# Substitutions in a nanobody designed against an HPr family phosphocarrier protein

The starting design is a 117-residue nanobody (VHH) that lies against helices and adjoining loops of its target, an HPr family phosphocarrier protein from Haloferacales. All structures and binding outcomes here come from prediction, and none has been measured.

Target sequence: MERVVTVVPEDGLHARPAAKFVETAGEYEARVTVEPVDESRPAVAADSMLAVTGLGIKGGNSVKLVADGDDAEAVLDALEAVLTETVDESQ

Starting design: QVQLVESGGGLVQAGGSLRLSCAASGITVSDFTMAWYRQDPGKQRALVARINRLGRIRYDDSVKGRFTISRDNAKNTVHLQMNSLKPEDTAVYYCNALDVFTGEDYWGQGTQVTVSS

Numbering is sequential along each chain and follows no antibody scheme. The binder's CDR2 faces an acidic patch: R50 forms a salt bridge with target E23, R58 forms one with target D47, and R56 rests against target E27. Binder T33 and V100 also meet target E23. Framework residues Y37, R45 and W107 gather around target L50, while L98 in CDR3 lies against target M49.

## T102V and D105E

When T102V and D105E are applied, predicted binding strengthens. Both lie in CDR3. Binder D105 only grazes target M49, whereas E105 settles against it, plausibly because glutamate reaches farther. Position 102 remains at the fringe of target A15 and R16. Neither substitution is tested alone, and both pass into the current lead, the best design so far.

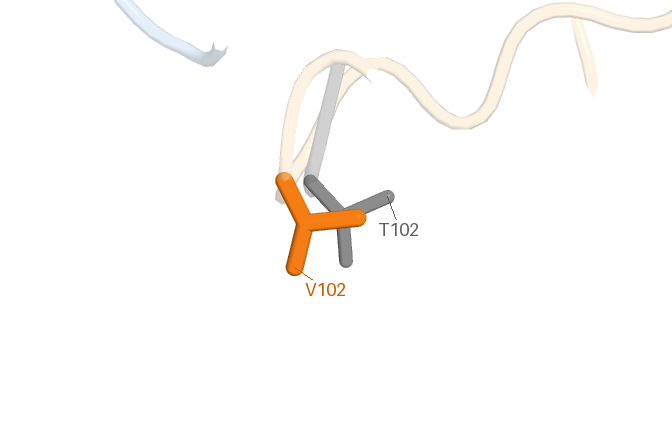
T102V, with the old side chain gray and the new one orange; target residues, blue in close-ups, are too distant to be drawn here. Throughout, dashed lines are the polar contacts of just the one model drawn; the text counts only contacts that most of the models share.

## L54R

The L54R mutant shows enhanced binding in the model. Leucine at this CDR2 position makes no lasting contact, but arginine forms a salt bridge with target E27, and binder R50 gains a hydrogen bond to the backbone of target D47. A long, positive side chain appears to suit this acidic surface. The design becomes the current lead.

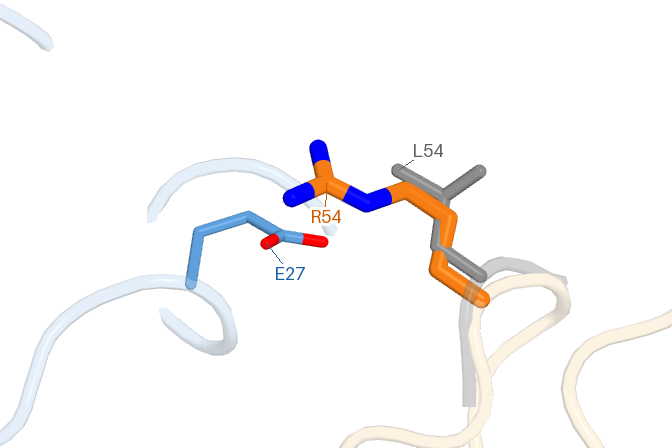
L54R beside target E27.

## R50A and G103Q

Modeling suggests that R50A with G103Q greatly loosens binding relative to the current lead, which is retained. The variant cannot be placed reliably. Alanine cannot reproduce the bonds from binder R50 to target E23 and D47, and glutamine adds bulk where CDR3 glycine skims target A15, R16, A19 and M49. Either could be responsible.

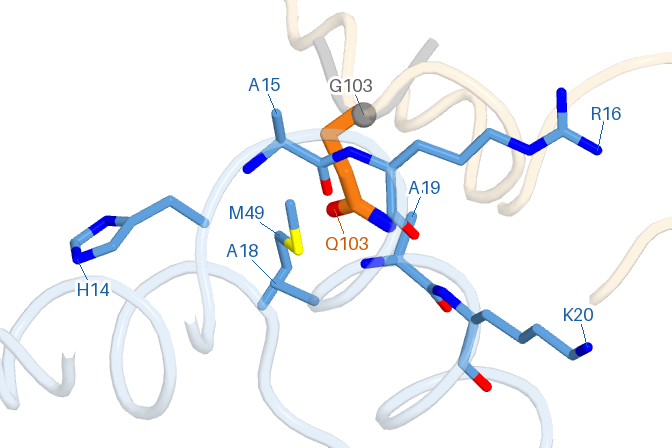
G103Q, overlaid on the earlier design's pose, near target A15, R16, A19 and M49.

## R58N and L98Y

R58N with L98Y is notable for a large predicted loss of binding. In the current lead, binder R58 pairs with target D47 and hydrogen-bonds to the backbone of target Y28 and A30, while binder L98 touches target M49. Shorter reach at 58 or crowding at 98 may matter, but the variant's position is too uncertain to tell. Neither substitution is kept.

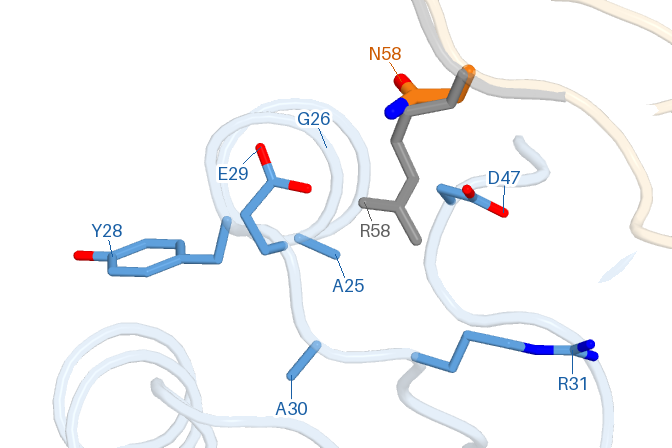
R58N, overlaid on the earlier design's pose, near target G26, Y28, A30 and D47.

## R50S and R58F

The R50S and R58F variant is expected to bind far more weakly than the current lead, and is set aside. No dependable complex emerges. The replaced CDR2 arginines form salt bridges with target E23 and D47, so a poorer charge match is a plausible cause.

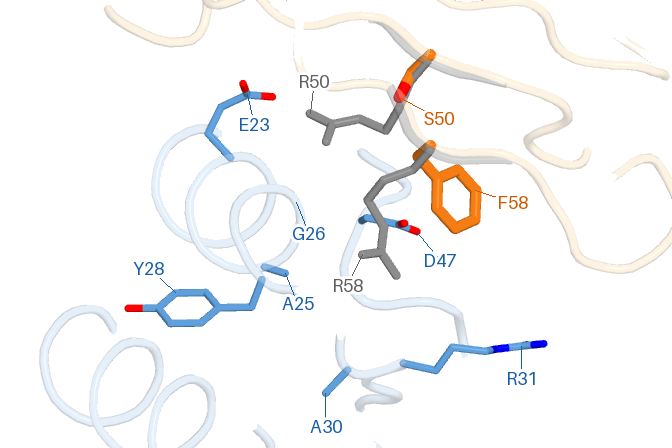
R50S and R58F, overlaid on the earlier design's pose, near target E23, G26 and D47.

## V100S and V102L

Altering the binder by V100S and V102L loosens its predicted grip. Serine at 100 still touches target E23, while leucine at 102 gives up faint contacts with target A15 and R16. Around target E23, binder R53 takes over the salt bridge from R50, and T33 loses its packing. This rearrangement may contribute, and the current lead stands.

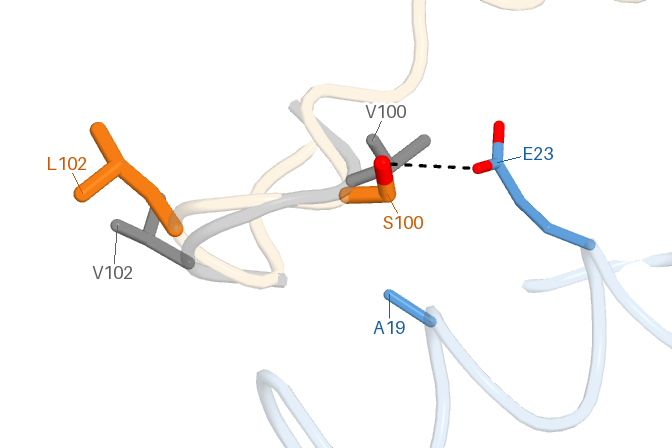
V100S and V102L with target A19 and E23.

## R50A and L98S

When R50A and L98S are applied, binding is predicted to weaken sharply, and the variant finds no convincing placement. The pair removes both the binder charge facing target E23 and the nonpolar side chain against target M49. Their effects cannot be separated, and neither is carried forward.

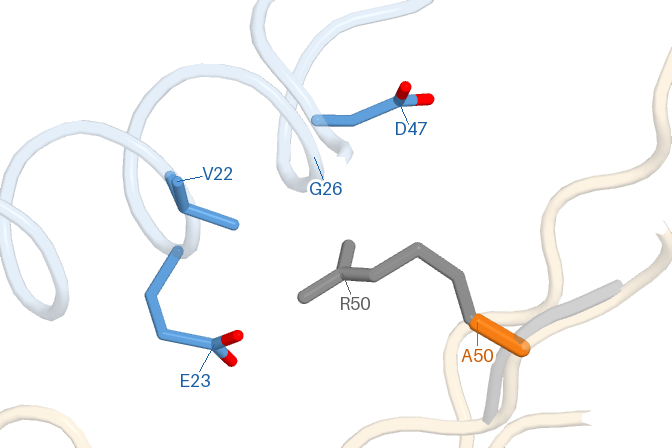
R50A, overlaid on the earlier design's pose, near target E23, G26 and D47.

## R50I and R56L

The R50I and R56L mutant shows greatly diminished binding in the model, with no trustworthy arrangement on the target. In the current lead, binder R56 forms a salt bridge with target E29 and hydrogen-bonds to the backbone of target G26 and Y28. Aliphatic side chains can supply neither these bonds nor those of binder R50, which may explain the loss. The design is dropped.

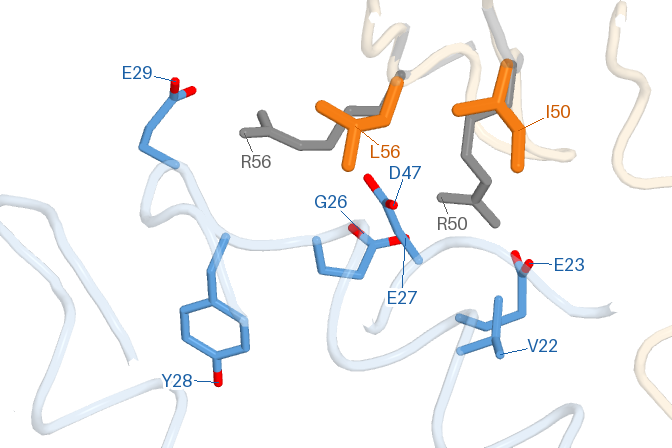
R50I and R56L, overlaid on the earlier design's pose, near target E23, E27, E29 and D47.

## R54G and R58Y

Modeling suggests that R54G with R58Y loosens binding severely, so the current lead is unchanged. The replaced arginines pair with target E27 and D47, respectively. The variant's own contacts are uncertain, but it again presents less positive charge to the acidic patch.

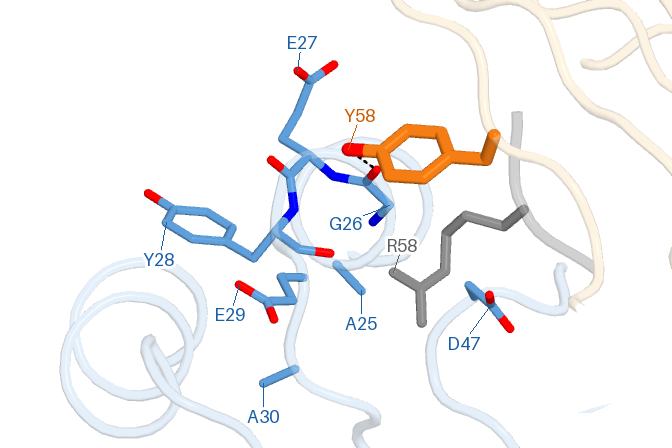
R58Y with target G26, Y28, A30 and D47.

## R50M

R50M is informative because, on its own, it impairs predicted binding. Methionine only brushes target G26, where arginine bonds to target E23 and D47. Binder T33 also loses its hold on target E23, and a new salt bridge from binder R53 to that glutamate does not make up the difference. Position 50 thus seems to need charge or hydrogen-bond donors as well as length. The current lead keeps arginine.

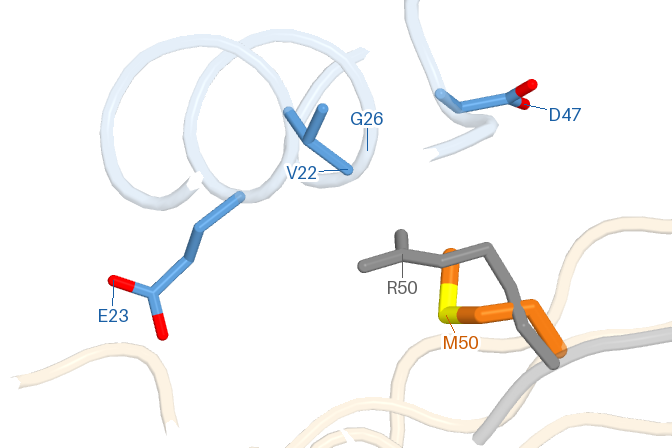
R50M with target V22, E23, G26 and D47.

## R50H and L98Q

The R50H and L98Q variant is expected to bind much more weakly than the current lead, and is not kept. Its placement is unresolved. Histidine, shorter and mostly neutral, is probably a poor substitute for arginine between target E23 and D47, and glutamine brings a polar group to the position facing target M49.

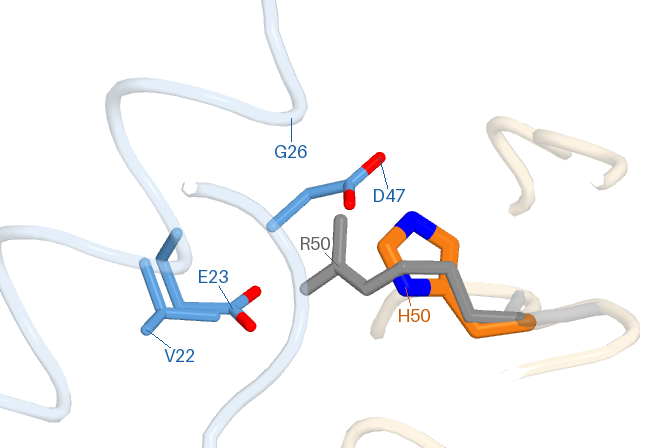
R50H, overlaid on the earlier design's pose, near target E23, G26 and D47.

## R54Y and F101Y

Altering the binder by R54Y and F101Y loosens its modeled grip. Tyrosine at 54 reduces the salt bridge with target E27 to a glancing contact, and binder N52 loses its hydrogen bond to the same residue. Either ring at CDR3 position 101 only skims target R16. The contacts point toward position 54 without isolating it. The current lead stands.

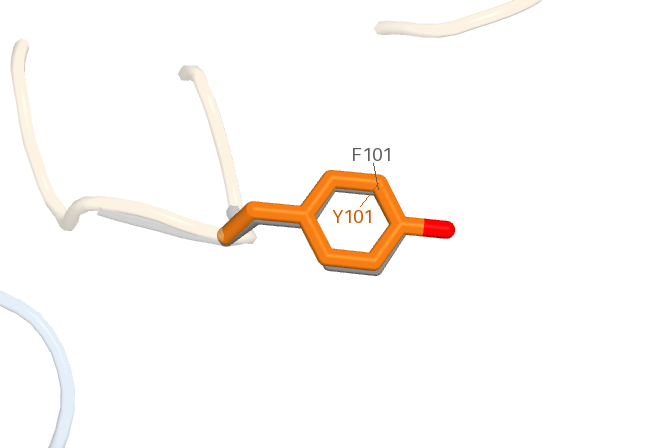
F101Y, with no target residue near enough to be drawn.

## N52Y

When N52Y is applied, predicted binding weakens greatly. The CDR2 asparagine hydrogen-bonds to target E27, whereas the tyrosine variant has no well-defined position on the target. A bulky ring probably does not fit where the small amide sits. The current lead keeps N52.

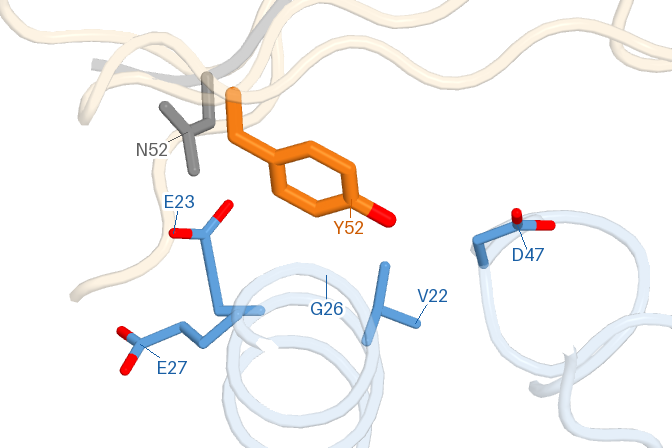
N52Y with target E23, G26, E27 and D47.

## R58K and F101Y

The R58K and F101Y mutant shows diminished binding in the model and is set aside. Lysine preserves the salt bridge with target D47 and the backbone bonds to target Y28 and A30, adding one to target A25. Binder Y101 stays marginal to target R16. Binder R56 loses its bond to the backbone of target Y28, but the contacts otherwise offer little explanation.

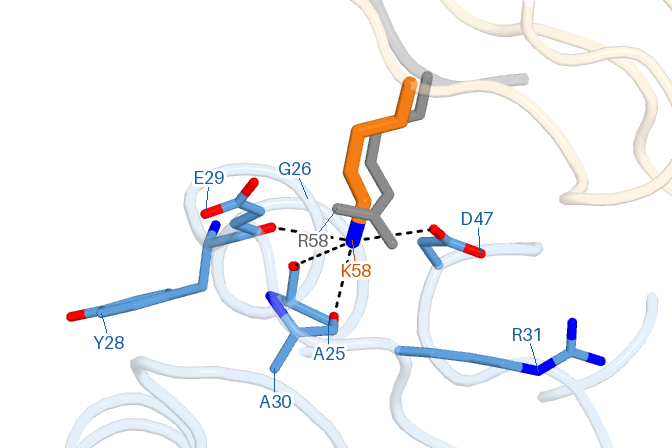
R58K with target A25, Y28, A30 and D47.

## R56Y and Y59F

The modeled complex suggests that R56Y with Y59F tightens binding. Tyrosine at 56 still lies against target E27 but gives up arginine's backbone bonds and its salt bridge with target E29. CDR2 position 59, previously without a stable contact, now hydrogen-bonds to target R31 through its own backbone. That may reflect a shift of the loop, though the contacts do not fully explain the gain. Both substitutions enter the current lead.

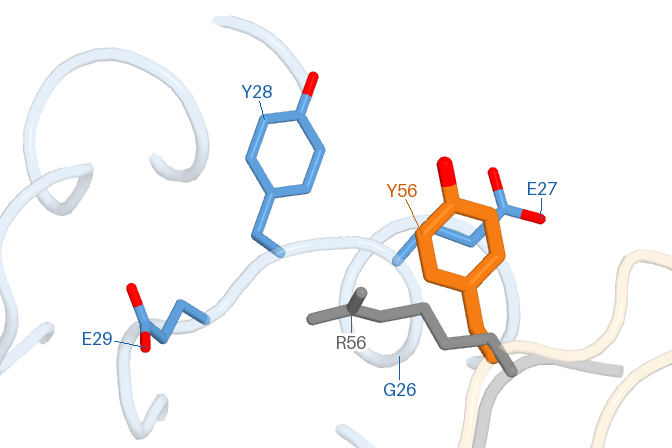
R56Y with target G26, E27, Y28 and E29.

## V100S and E105D

V100S with E105D is of interest because it severely impairs predicted binding. No reliable complex is obtained. In the current lead, V100 rests against target E23 and E105 against target M49, so shrinking both side chains may leave CDR3 poorly supported. Neither substitution is adopted.

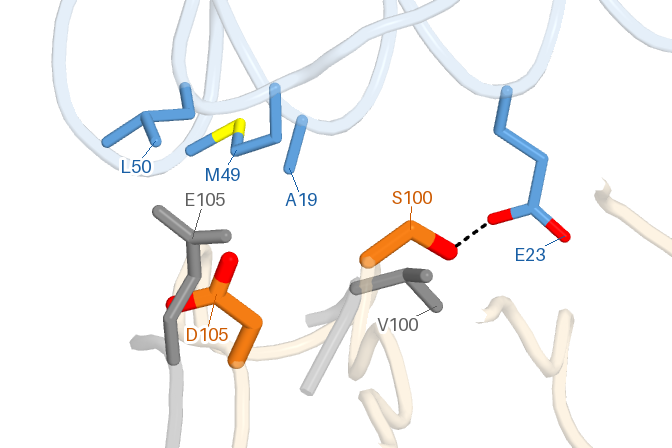
V100S and E105D with target A19, E23, M49 and L50.

## Y56K and R58G

The Y56K and R58G variant is expected to bind more strongly than the current lead, and replaces it. Lysine keeps the contact with target E27 and restores a salt bridge with target E29. Glycine gives up all the contacts of binder R58, including a potentially repulsive approach to target R31. Binder R50 switches its salt bridge from target E23 to D47 and bonds to the backbone of target G26. It may therefore cover for the missing arginine, although neither substitution can be credited separately.

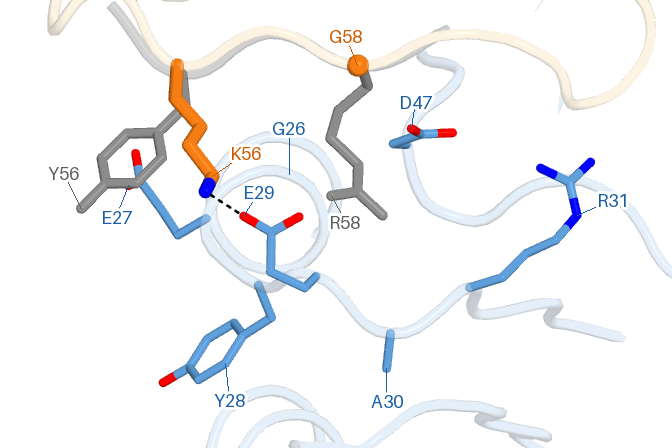
Y56K and R58G with target E27, E29, R31 and D47.

## F59W and L98Y

Altering the binder by F59W and L98Y greatly loosens its predicted grip and leaves its placement in doubt. In the current lead, F59 lightly touches target R31, and L98 fits against target A19 and M49. Larger rings could crowd either site. Neither substitution is kept.

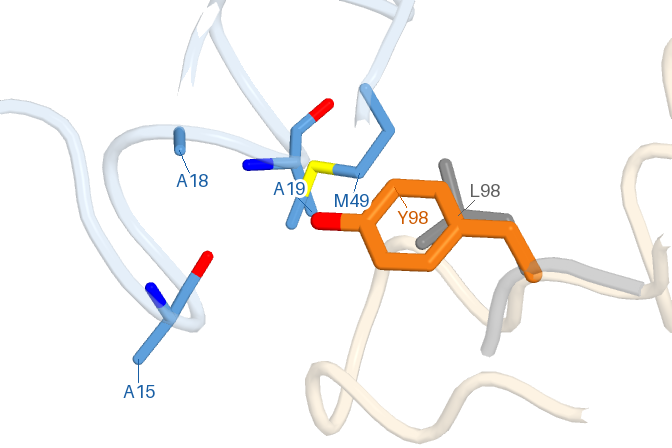
L98Y, overlaid on the earlier design's pose, near target A15, A18, A19 and M49.

## The final design

The best design overall carries L54R, R56K, R58G, Y59F, T102V and D105E relative to the start. It is predicted to bind far better than the starting design, and its interface is modeled with confidence.

Final sequence: QVQLVESGGGLVQAGGSLRLSCAASGITVSDFTMAWYRQDPGKQRALVARINRRGKIGFDDSVKGRFTISRDNAKNTVHLQMNSLKPEDTAVYYCNALDVFVGEEYWGQGTQVTVSS

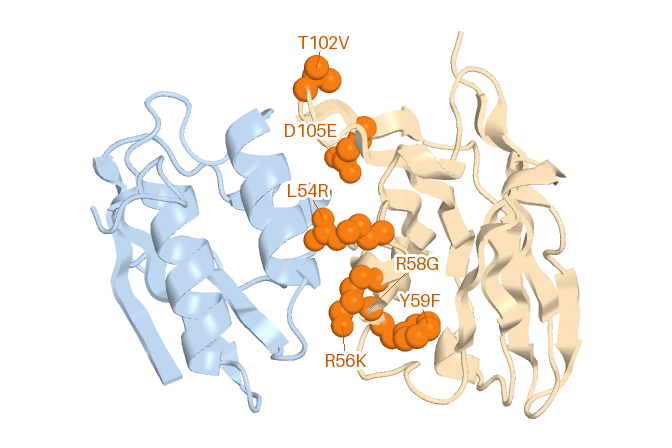
The whole final complex, with the target pale blue, the binder pale orange and side chains that differ from the start as orange spheres.

## What the target wants from a binder

The predictions favor a positively charged CDR2 facing the target's acidic patch: binder R50 at target D47, R54 at target E27 and K56 at target E29. Among them, the small amide of binder N52 hydrogen-bonds to target E23 and E27. Single substitutions support the choices at 50, 52 and 54. Placement of charge seems to matter more than its total, since glycine at 58 is favored together with K56, although the other designs that replace R58 lose ground.

In CDR3, the predictions favor aliphatic L98 against target A19 and M49, V100 against target E23, and the longer acid E105 reaching target M49, all on the evidence of paired substitutions. Framework Y37, R45 and W107 around target L50, D61 at target R31, and CDR1 T33 at target E23 appear in both the starting and final interfaces but are never varied.

The predictions argue against uncharged residues at binder position 50 and a bulky ring at 52. Less certainly, they also disfavor polar or aromatic replacements for L98, serine at 100 and tyrosine at 101.